# Tuning an antibody Fv against a Kribbella KTSC domain-containing protein

The starting design is an antibody Fv with no confidently predicted position on its target, a KTSC domain-containing protein from Kribbella. All structures and binding outcomes here are computed, and none comes from an assay.

Target sequence: MTTVAAVPQPAVCRVRVWFGEHVIADYTAEPALAMKYQAGMTRRFASLRVTIEPAVTAVRPSAGDS

Starting design: VH: QVQLQESGPGLVKPSETLSLTCTVSGGSISDGNYLWGWIRQPPGKGLEWIGSIHGSGSTKYNPSLKSRVTISVDTSKNQFSLKMNSMTAADTAVYYCARLDIGRRSDGGFDLKLYFDYWGQGTLVTVSS VL: QSALTQPPSVSGAPGQRVAISCTGSSANTDTLELAHWYQQLPRTAPKLLIYGNNNRPSGVPDRFSGSQSGTSASLVITGLQPEDEADYFCQSDGDGDELVVFGTGTKVTVL

The two are predicted to dock like this:
């Protein structure tokens, strides 16, 4: 029996605020702080795109439950 | 020290297009910490943001003016420009260019303060026949 | 275009304290999380006076200070001097599709 870990849980998330195609704010933090930052930037800049994504640190194969 | 200087005609006929240029010295228009803006002020009245541009060419405009405004950048000349179509007497104003500080932090992030730290001297544009 | 609300004028004698309010919509208190202030002397371009609510650029006297609370920001001038007679504008992030919004402006008269 073999399992493969697809994607690790993110230790951090990255929030970006976009001016057209260019990033004008770029914040990386643990998920709770990143979501708070995203919410704040969305309130301040309703007309700008605000994105949040997990920061992928590693993909690690797993040999299953041992 | 960064300096900004507006140039262009002081008189525009009704229905014609205004064309202004801002020349930046003492700094680079391609500096990613800044946006570059146009602001106008009718005589005796307040300030109105027209729009802003990043050195890469991306823009954001005042919604009330968006349909007739184009801002562009020429990085080789360290300049950015304003075109405004269909000018009327209501567009008579002093036009300023200014630098908008994004607020970059030492760790590569941003505080995102968005304030105008350097202004040109302004140029009066009169719309008259 | 939206504008932040400021009193049209305030006045004070030399040495006195004046305060200028800058008020955004009460429905969107985040509009004034960061207020910036500009001084415009007669027939000159605006000049940055205060940024990020209470930071003074180099060369701005410490008698100028700013604060923010809720939907409102204030510029305070203590020790008012004749050269402080000017127009003062607040500015913040815009609402909706506006990136920035300016206040309506306040004329300070030194008596």
């Amino acid at each position: 029996m073999t399992t493969v870990a697809a994607v690790p849980q993110p230790a951090v998330c990255r929030v970006r605020v976009w001016f057209g195609e260019h990033v004008i704010a770029d914040y990386t933090a643990e998920p709770a702080l990143a979501m708070k930052y995203q919410a704040g930037m969305t309130r301040r800049f309703a007309s700008l795109r605000v994105t949040i994504e997990p920061a992928v640190t590693a993909v690690r194969p797993s040999a299953g439950d041992s | 020290q960064v300096q900004l200087q507006e140039s262009g005609p002081g008189l525009v006929k009704p229905s014609e297009t205004l064309s202004l240029t801002c020349t930046v010295s003492g700094g680079s228009i391609s500096d990613g910490n800044y946006l570059w803006g146009w602001i106008r002020q009718p005589p005796g009245k307040g300030l109105e943001w027209i729009g802003s541009i990043h050195g890469s060419g991306s823009t954001k405009y005042n919604p009330s003016l968006k349909s007739r405004v184009t801002i562009s950048v020429d990085t080789s000349k360290n300049q950015f420009s304003l075109k405004m179509n269909s000018m009327t007497a209501a567009d008579t104003a002093v036009y300023y260019c200014a630098r908008l500080d994004i607020g970059r932090r030492s760790d590569g992030g941003f505080d995102l303060k968005l304030y105008f730290d350097y202004w040109g001297q302004g140029t009066l544009v009169t719309v008259s026949s | 275009q939206s504008a932040l609300t400021q009193p049209p004028s305030v006045s004070g004698a030399p040495g006195q304290r004046v305060a200028i309010s800058c008020t955004g919509s009460s429905a969107n208190t985040d509009t004034l999380e960061l207020a910036h202030w500009y001084q415009q002397l007669p027939r000159t371009a605006p000049k940055l006076l205060i940024y990020g609510n209470n930071n003074r650029p180099s060369g701005v006297p410490d008698r100028f200070s700013g604060s923010q609370s809720g939907t409102s920001a204030s510029l305070v001038i203590t020790g008012l001097q004749p050269e402080d007679e000017a127009d003062y504008f607040c500015q913040s992030d815009g609402d909706g599709d506006e990136l920035v919004v300016f206040g309506t402006g306040t004329k300070v008269t030194v008596l």

The prefixes H: and L: mark the binder's heavy and light chains, each numbered sequentially; unprefixed residues belong to the target. Each variant is built on the incumbent, the best design so far, and its mutations carry forward only if it takes that place.

## H:p.Phe110Gly

Problem: For this variant, indicate the direction of any predicted change in binding.

Solution: Upward: predicted binding improves, making this the incumbent. The binder now settles into a pose, with H:Gly110 in CDR-H3 forming a backbone hydrogen bond to helix residue Tyr37. The phenylalanine ring may have hindered the loop's approach.

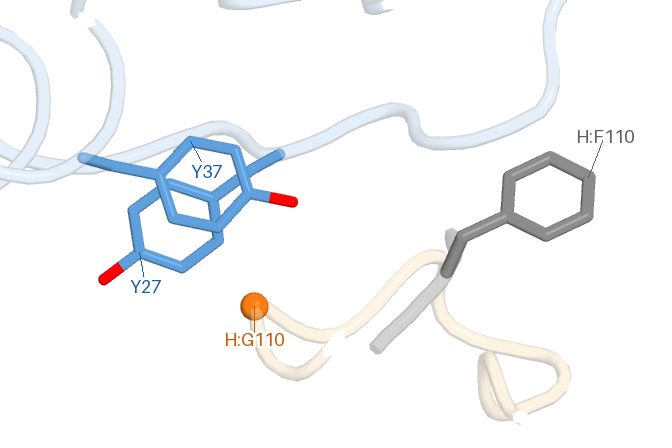
H:p.Phe110Gly overlaid near Tyr27 and Tyr37, with the old side chain gray, the new orange and target residues blue. Each close-up shows one of several predicted models, with close polar atoms joined by dashes; a bond that most other predictions lack is treated as absent in the text.

## H:p.Gly108Ala, H:p.Leu112Ile, L:p.Asp30Glu

Problem: Is this variant predicted to be a poorer binder than the incumbent?

Solution: No, it is modelled as roughly equivalent. In CDR-H3, H:Ile112 trades leucine's Met41 contact for Val17 but keeps Ile24, Ala25, Phe45 and the backbone hydrogen bond to Arg44. H:Ala108 remains peripheral. L:Glu30 loses the aspartate's salt bridge to Arg43, which may therefore be dispensable.

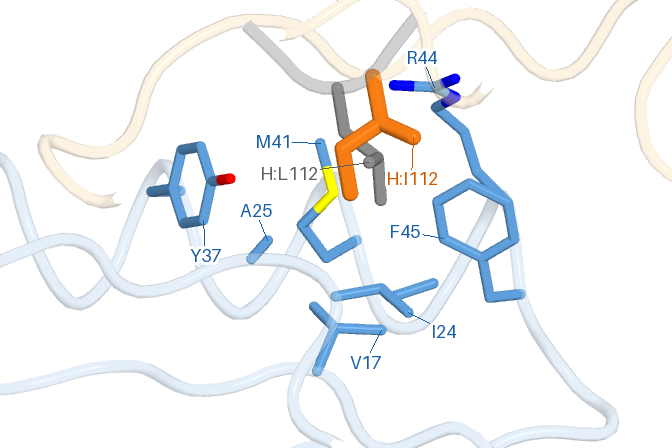
H:p.Leu112Ile among Val17, Ile24, Ala25, Met41 and Phe45.

## H:p.Gly110Lys

Problem: Should I expect this mutation to boost binding?

Solution: No, expect little change. H:Lys110 only grazes Tyr27 and Tyr37, but neighboring H:Gly109 takes over the backbone hydrogen bond to Tyr37. The loop apparently adjusts to a flexible side chain, so glycine is not essential here.

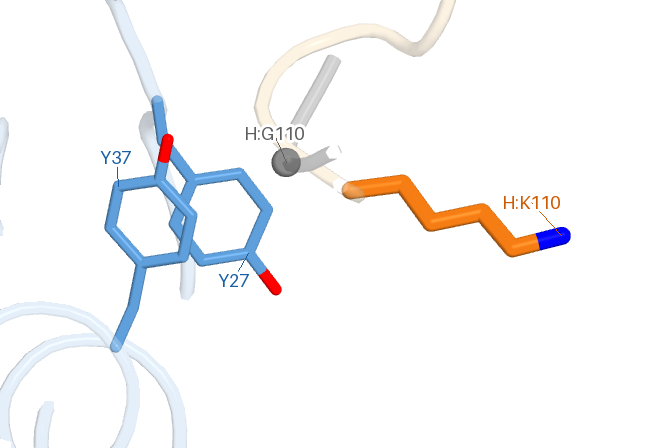
H:p.Gly110Lys beside Tyr27 and Tyr37.

## H:p.Ser58Phe, H:p.Thr59Leu, L:p.Asp93Met

Problem: Indicate the direction of any predicted change in binding for this variant.

Solution: Downward: predicted binding deteriorates. In CDR-H2, H:Phe58 adds Gly20 to serine's Phe19 contact, while H:Leu59 stays marginal. In CDR-L3, neutral L:Met93 exchanges a salt bridge to Arg44 for a backbone hydrogen bond. H:Leu112 loses its Met41 contact and Arg44 bond, although H:Lys60 gains a bond to Ser47 and L:Gly96 one to Arg44. The lost charge pair is a plausible cause, but is not isolated.

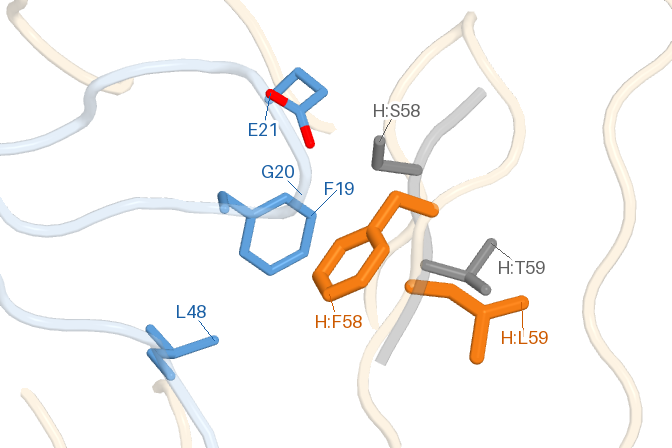
H:p.Ser58Phe and H:p.Thr59Leu near Phe19 and Gly20.

## H:p.Ser52Ile, H:p.Ile102Gly, L:p.Gly96Tyr

Problem: Is this variant a poorer predicted binder than the incumbent?

Solution: No, the prediction is about level. H:Ile52 rests against Phe19, which serine only brushed. Meanwhile H:Gly102 gives up most of isoleucine's contact with Ile24, and L:Tyr96 loses glycine's backbone pairing with Ser47. The gain and losses may cancel.

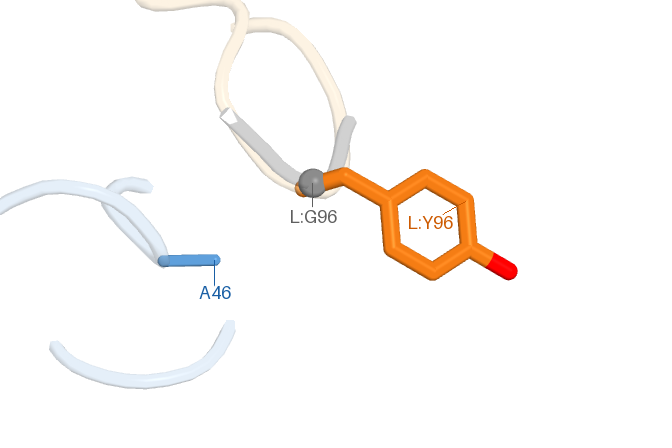
L:p.Gly96Tyr beside Ala46.

## H:p.Lys60Tyr, H:p.Arg104Lys

Problem: Should I expect these mutations to boost binding?

Solution: No, expect a steep decline, with no reliable pose. In the incumbent, H:Lys60 of CDR-H2 lies against Phe19 and Leu48 and hydrogen-bonds to the Ser47 backbone, while H:Arg104 of CDR-H3 leans on Ile24. Disturbing both sites together may be too much.

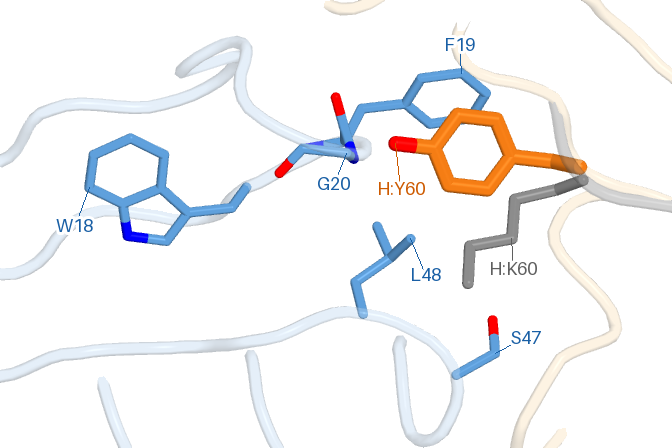
H:p.Lys60Tyr overlaid near Phe19, Ser47 and Leu48.

## H:p.Ser58Lys

Problem: For this variant, which way does predicted binding move, if at all?

Solution: Downward: predicted binding deteriorates, and the pose becomes uncertain. H:Ser58 sits against Phe19, where a long, charged side chain probably fits poorly. The earlier decline with phenylalanine is also consistent with limited room.

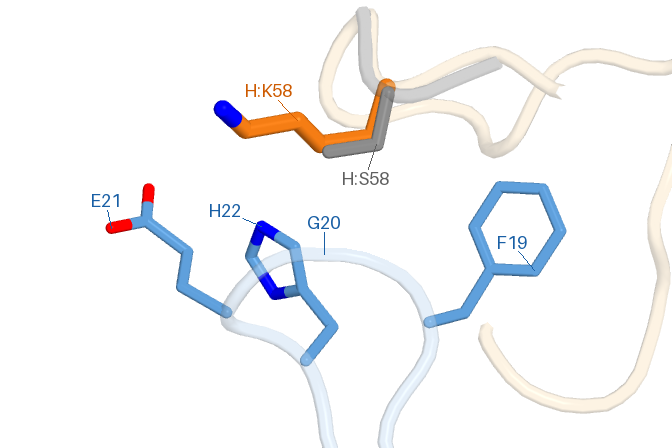
H:p.Ser58Lys near Phe19, Gly20, Glu21 and His22.

## H:p.Gly109Phe, L:p.Asp97Glu, L:p.Glu98Arg

Problem: Is this variant predicted to bind more poorly than the incumbent?

Solution: No, it is a better predicted binder and becomes the incumbent. The contacts do not explain why. H:Phe109 holds no lasting contact where glycine brushed Tyr27 and Tyr37, L:Glu97 and L:Arg98 merely skim Ser47, and L:Asp30 loses its salt bridge to Arg43.

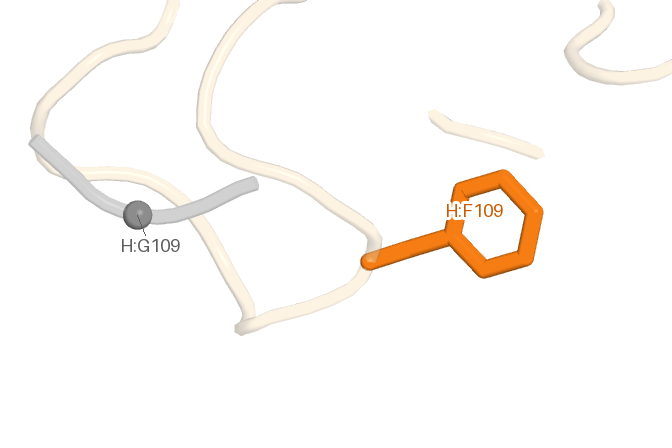
H:p.Gly109Phe in an overlay, with no target residue close enough to draw.

## H:p.Ser56Thr, H:p.Thr59Ile, H:p.Leu112Met

Problem: Should I expect a boost in binding from these mutations?

Solution: No, expect a decline, for reasons the contacts leave unclear. H:Met112 keeps all of leucine's partners, including the hydrophobic patch of Val17, Ile24, Ala25, Met41 and Phe45. In CDR-H2, H:Thr56 newly grazes His22, and H:Ile59 stays at the edge of Phe19.

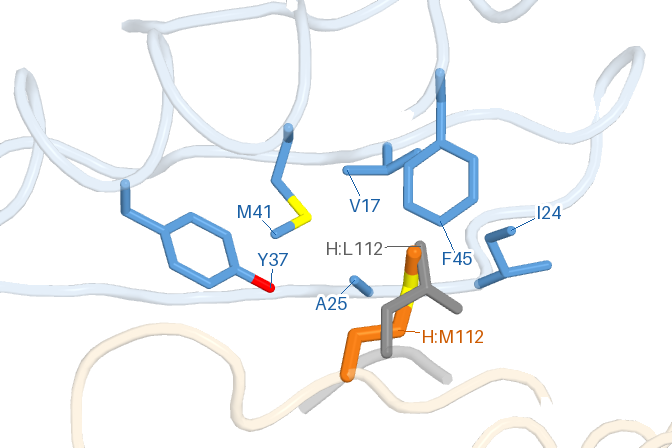
H:p.Leu112Met among Val17, Ile24, Ala25, Met41 and Phe45.

## H:p.Ser52Tyr, H:p.Ser56Asn, L:p.Asp93Gln

Problem: For this variant, indicate the direction of any predicted change in binding.

Solution: Sharply downward: predicted binding deteriorates and no dependable pose remains. The two serines had little or no target contact, whereas L:Asp93 lay against Arg44 and Phe45. Glutamine, like methionine earlier, cannot form its salt bridge to Arg44. That loss is a likely contributor, though tyrosine could also crowd Phe19.

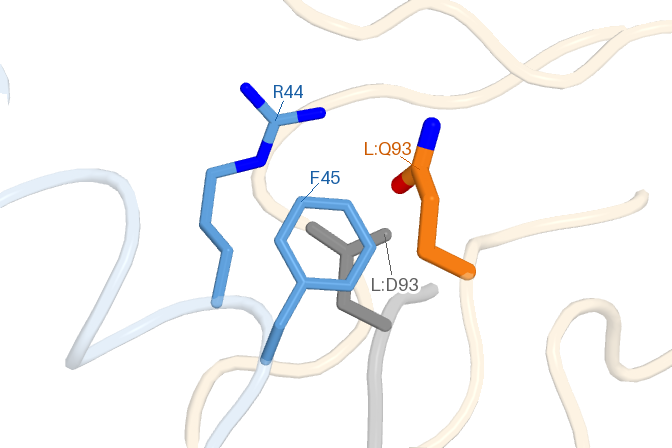
L:p.Asp93Gln beside Arg44 and Phe45.

## H:p.Lys60Tyr

Problem: With this mutation alone, is the variant a poorer predicted binder than the incumbent?

Solution: Yes, it is modelled as poorer. H:Tyr60 keeps the Phe19 contact and the bond to the Ser47 backbone, but leans on Ser47 instead of Leu48. Lysine's flexible stem and charged tip seem to suit this spot better than a rigid ring.

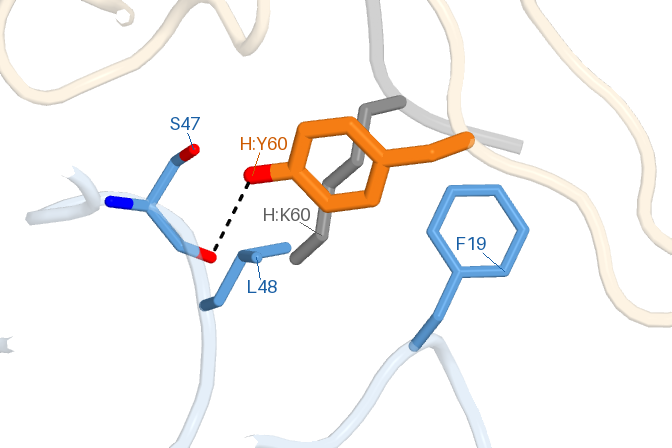
H:p.Lys60Tyr with Phe19, Ser47 and Leu48.

## H:p.Leu35Arg, H:p.His54Phe, L:p.Glu97Asp

Problem: Should I expect these mutations to boost binding?

Solution: No, expect a large decline and no settled pose. H:Leu35 in CDR-H1 and H:His54 in CDR-H2 both rested on Phe19, with the histidine also meeting His22. Arginine brings charge to a nonpolar contact, and phenylalanine removes a polar ring. L:Glu97 only skimmed Ser47.

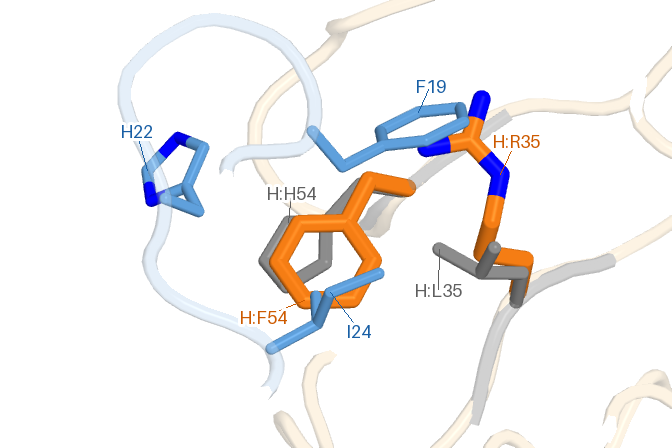
H:p.His54Phe and H:p.Leu35Arg overlaid near Phe19, His22 and Ile24.

## H:p.Ser56Leu, H:p.Ser58Lys, H:p.Leu112Phe

Problem: Indicate the direction of any predicted change in binding for this variant.

Solution: Steeply downward: predicted binding deteriorates, leaving no trustworthy pose. H:Lys58 was already unfavorable alone. Phenylalanine may additionally overfill the patch that holds H:Leu112, while the effect of enlarging H:Ser56, which had no stable contact, is unknown.

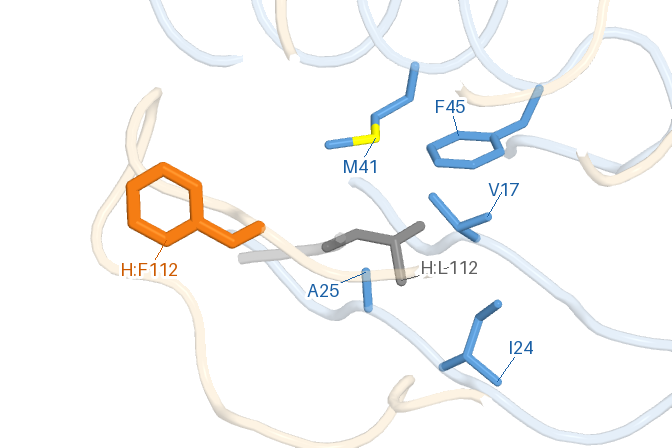
H:p.Leu112Phe overlaid among Val17, Ile24, Ala25, Met41 and Phe45.

## H:p.Leu35Arg, H:p.His54Phe, H:p.Asp111Glu

Problem: Is this variant predicted to be a poorer binder than the incumbent?

Solution: Yes, it is computed to be far poorer, with no confident placement. H:Asp111 had no lasting target contact. The same two substitutions beside Phe19 have now fared badly with different companions, which implicates the pair without separating its members.

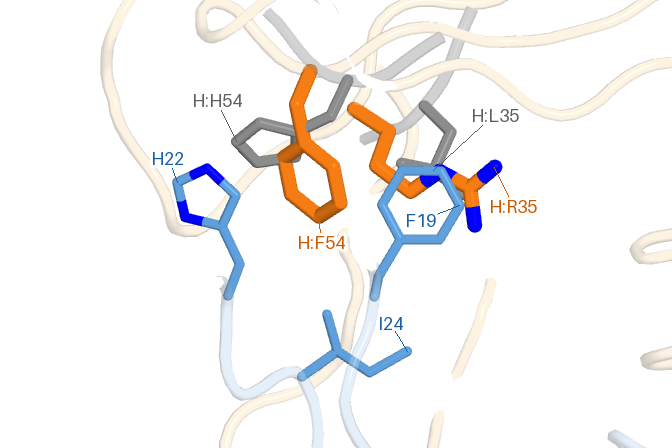
H:p.His54Phe and H:p.Leu35Arg near Phe19, His22 and Ile24.

## H:p.Ser58Phe, H:p.Lys60Phe

Problem: Should I expect this pair to boost binding?

Solution: No, expect a severe decline and an unresolved pose. Both original residues touch Phe19, and two added rings probably crowd it. Phenylalanine also lacks a side-chain donor to replace lysine's hydrogen bond to the Ser47 backbone.

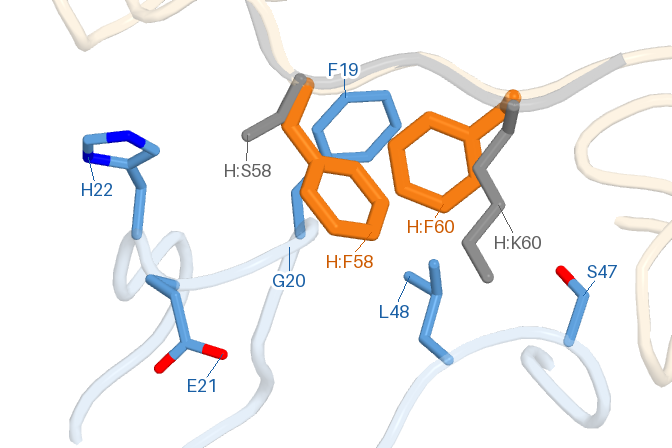
H:p.Lys60Phe and H:p.Ser58Phe overlaid near Phe19, Ser47 and Leu48.

## H:p.Gly32Ser, L:p.Glu33Asp, L:p.Leu34Tyr

Problem: For this variant, which way does predicted binding move, if at all?

Solution: Upward: predicted binding improves, giving a new incumbent. H:Ser32 in CDR-H1 makes a backbone hydrogen bond to His22, where glycine had no stable contact, and H:Arg104 gains a bond to the Val23 backbone. In CDR-L1, L:Asp33 preserves the salt bridge to Arg43, and both it and L:Tyr34 still lie against Arg44. The added bonds may help, but no single mutation can be credited.

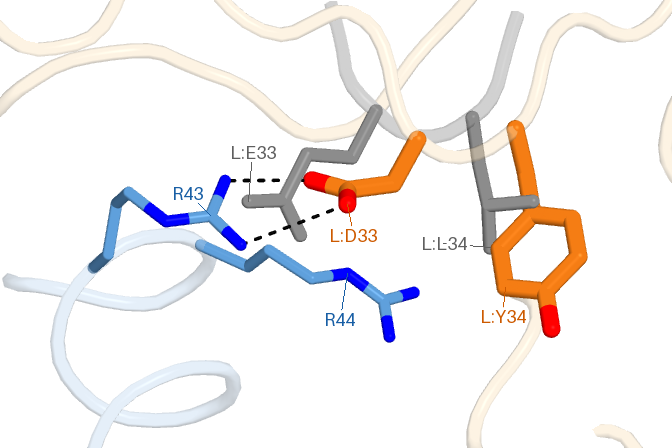
L:p.Glu33Asp and L:p.Leu34Tyr beside Arg43 and Arg44.

## L:p.Arg98Asn, L:p.Leu99Tyr

Problem: Is this variant a poorer predicted binder than the incumbent?

Solution: Yes, a poorer one in the model. In CDR-L3, L:Tyr99 meets Phe19 instead of leucine's partner Leu48, while L:Asn98 skims Ser47 as arginine did. H:Arg104 also loses its Val23 bond. Giving up the snug leucine-to-leucine contact may be the cost.

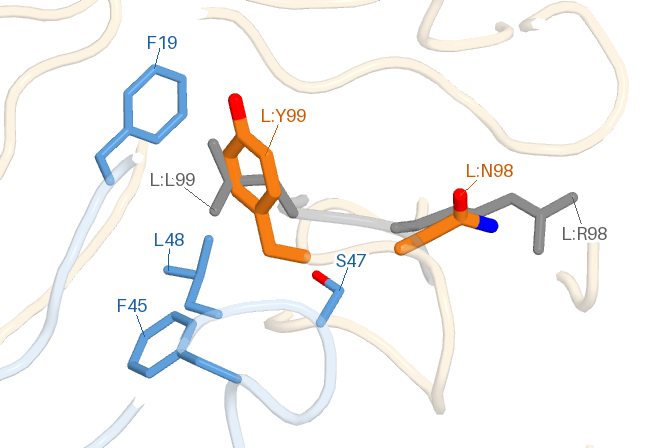
L:p.Leu99Tyr and L:p.Arg98Asn near Phe19, Ser47 and Leu48.

## H:p.Phe109Ser, H:p.Lys113Leu

Problem: Should I expect these mutations to boost binding?

Solution: Yes, a boost is predicted, and both carry forward. Contacts offer little explanation: H:Ser109 grazes Tyr37 as well as Tyr27, H:Leu113 brushes Arg44 as lysine did, and the H:Arg104 bond to Val23 disappears. Removing a positive charge near Arg44 might ease repulsion.

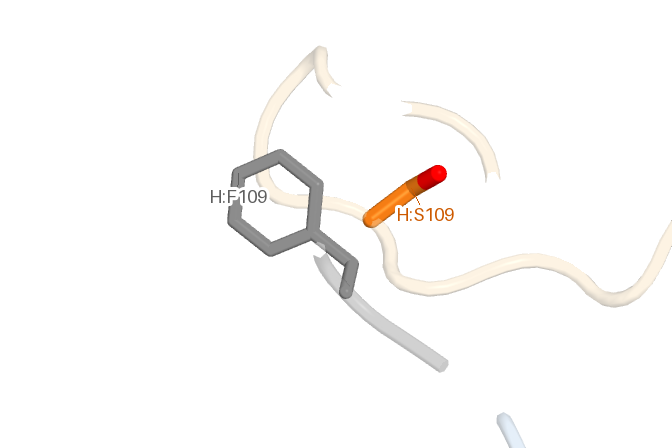
H:p.Phe109Ser in an overlay, with no target residue close enough to draw.

## The resulting design and the target's preferences

This last variant is the best overall, predicted to bind far better than the start, with a moderately confident interface. It retains H:p.Gly32Ser, H:p.Gly109Ser (by way of phenylalanine), H:p.Phe110Gly, H:p.Lys113Leu, L:p.Glu33Asp, L:p.Leu34Tyr, L:p.Asp97Glu and L:p.Glu98Arg.

Final design: VH: QVQLQESGPGLVKPSETLSLTCTVSGGSISDSNYLWGWIRQPPGKGLEWIGSIHGSGSTKYNPSLKSRVTISVDTSKNQFSLKMNSMTAADTAVYYCARLDIGRRSDGSGDLLLYFDYWGQGTLVTVSS VL: QSALTQPPSVSGAPGQRVAISCTGSSANTDTLDYAHWYQQLPRTAPKLLIYGNNNRPSGVPDRFSGSQSGTSASLVITGLQPEDEADYFCQSDGDGERLVVFGTGTKVTVL

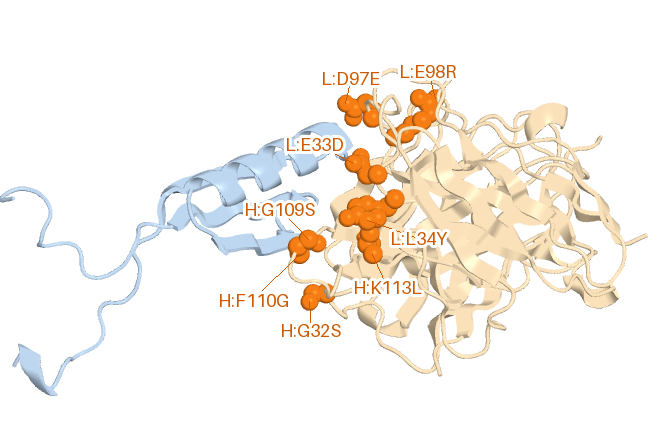
The final complex, with the target pale blue, the binder pale orange and side chains that differ from the start as orange spheres.

Around Phe19 and His22, the predictions favor nonpolar H:Leu35, the polar ring of H:His54, and small serines at H:56 and H:58. Beside them, flexible H:Lys60 reaches Leu48 and the Ser47 backbone, supported by L:Leu99 on Leu48 and the backbone of L:Gly96 on Ser47.

The patch of Ile24, Ala25, Met41 and Phe45 suits branched aliphatic side chains, chiefly H:Leu112, flanked by H:Ile102 and H:Leu114. Tyr37 takes a backbone hydrogen bond from H:Gly110. Arg43 and Arg44 suit acidic partners, L:Asp33 and L:Asp93 respectively, with L:Tyr34 lying against Arg44.

The predictions most directly disfavor phenylalanine at H:110, lysine at H:58 and tyrosine at H:60. On the weaker evidence of combined mutations, they also argue against neutralizing L:Asp93, replacing H:Leu35 and H:His54 together, or putting rings at H:58, H:112 and L:99.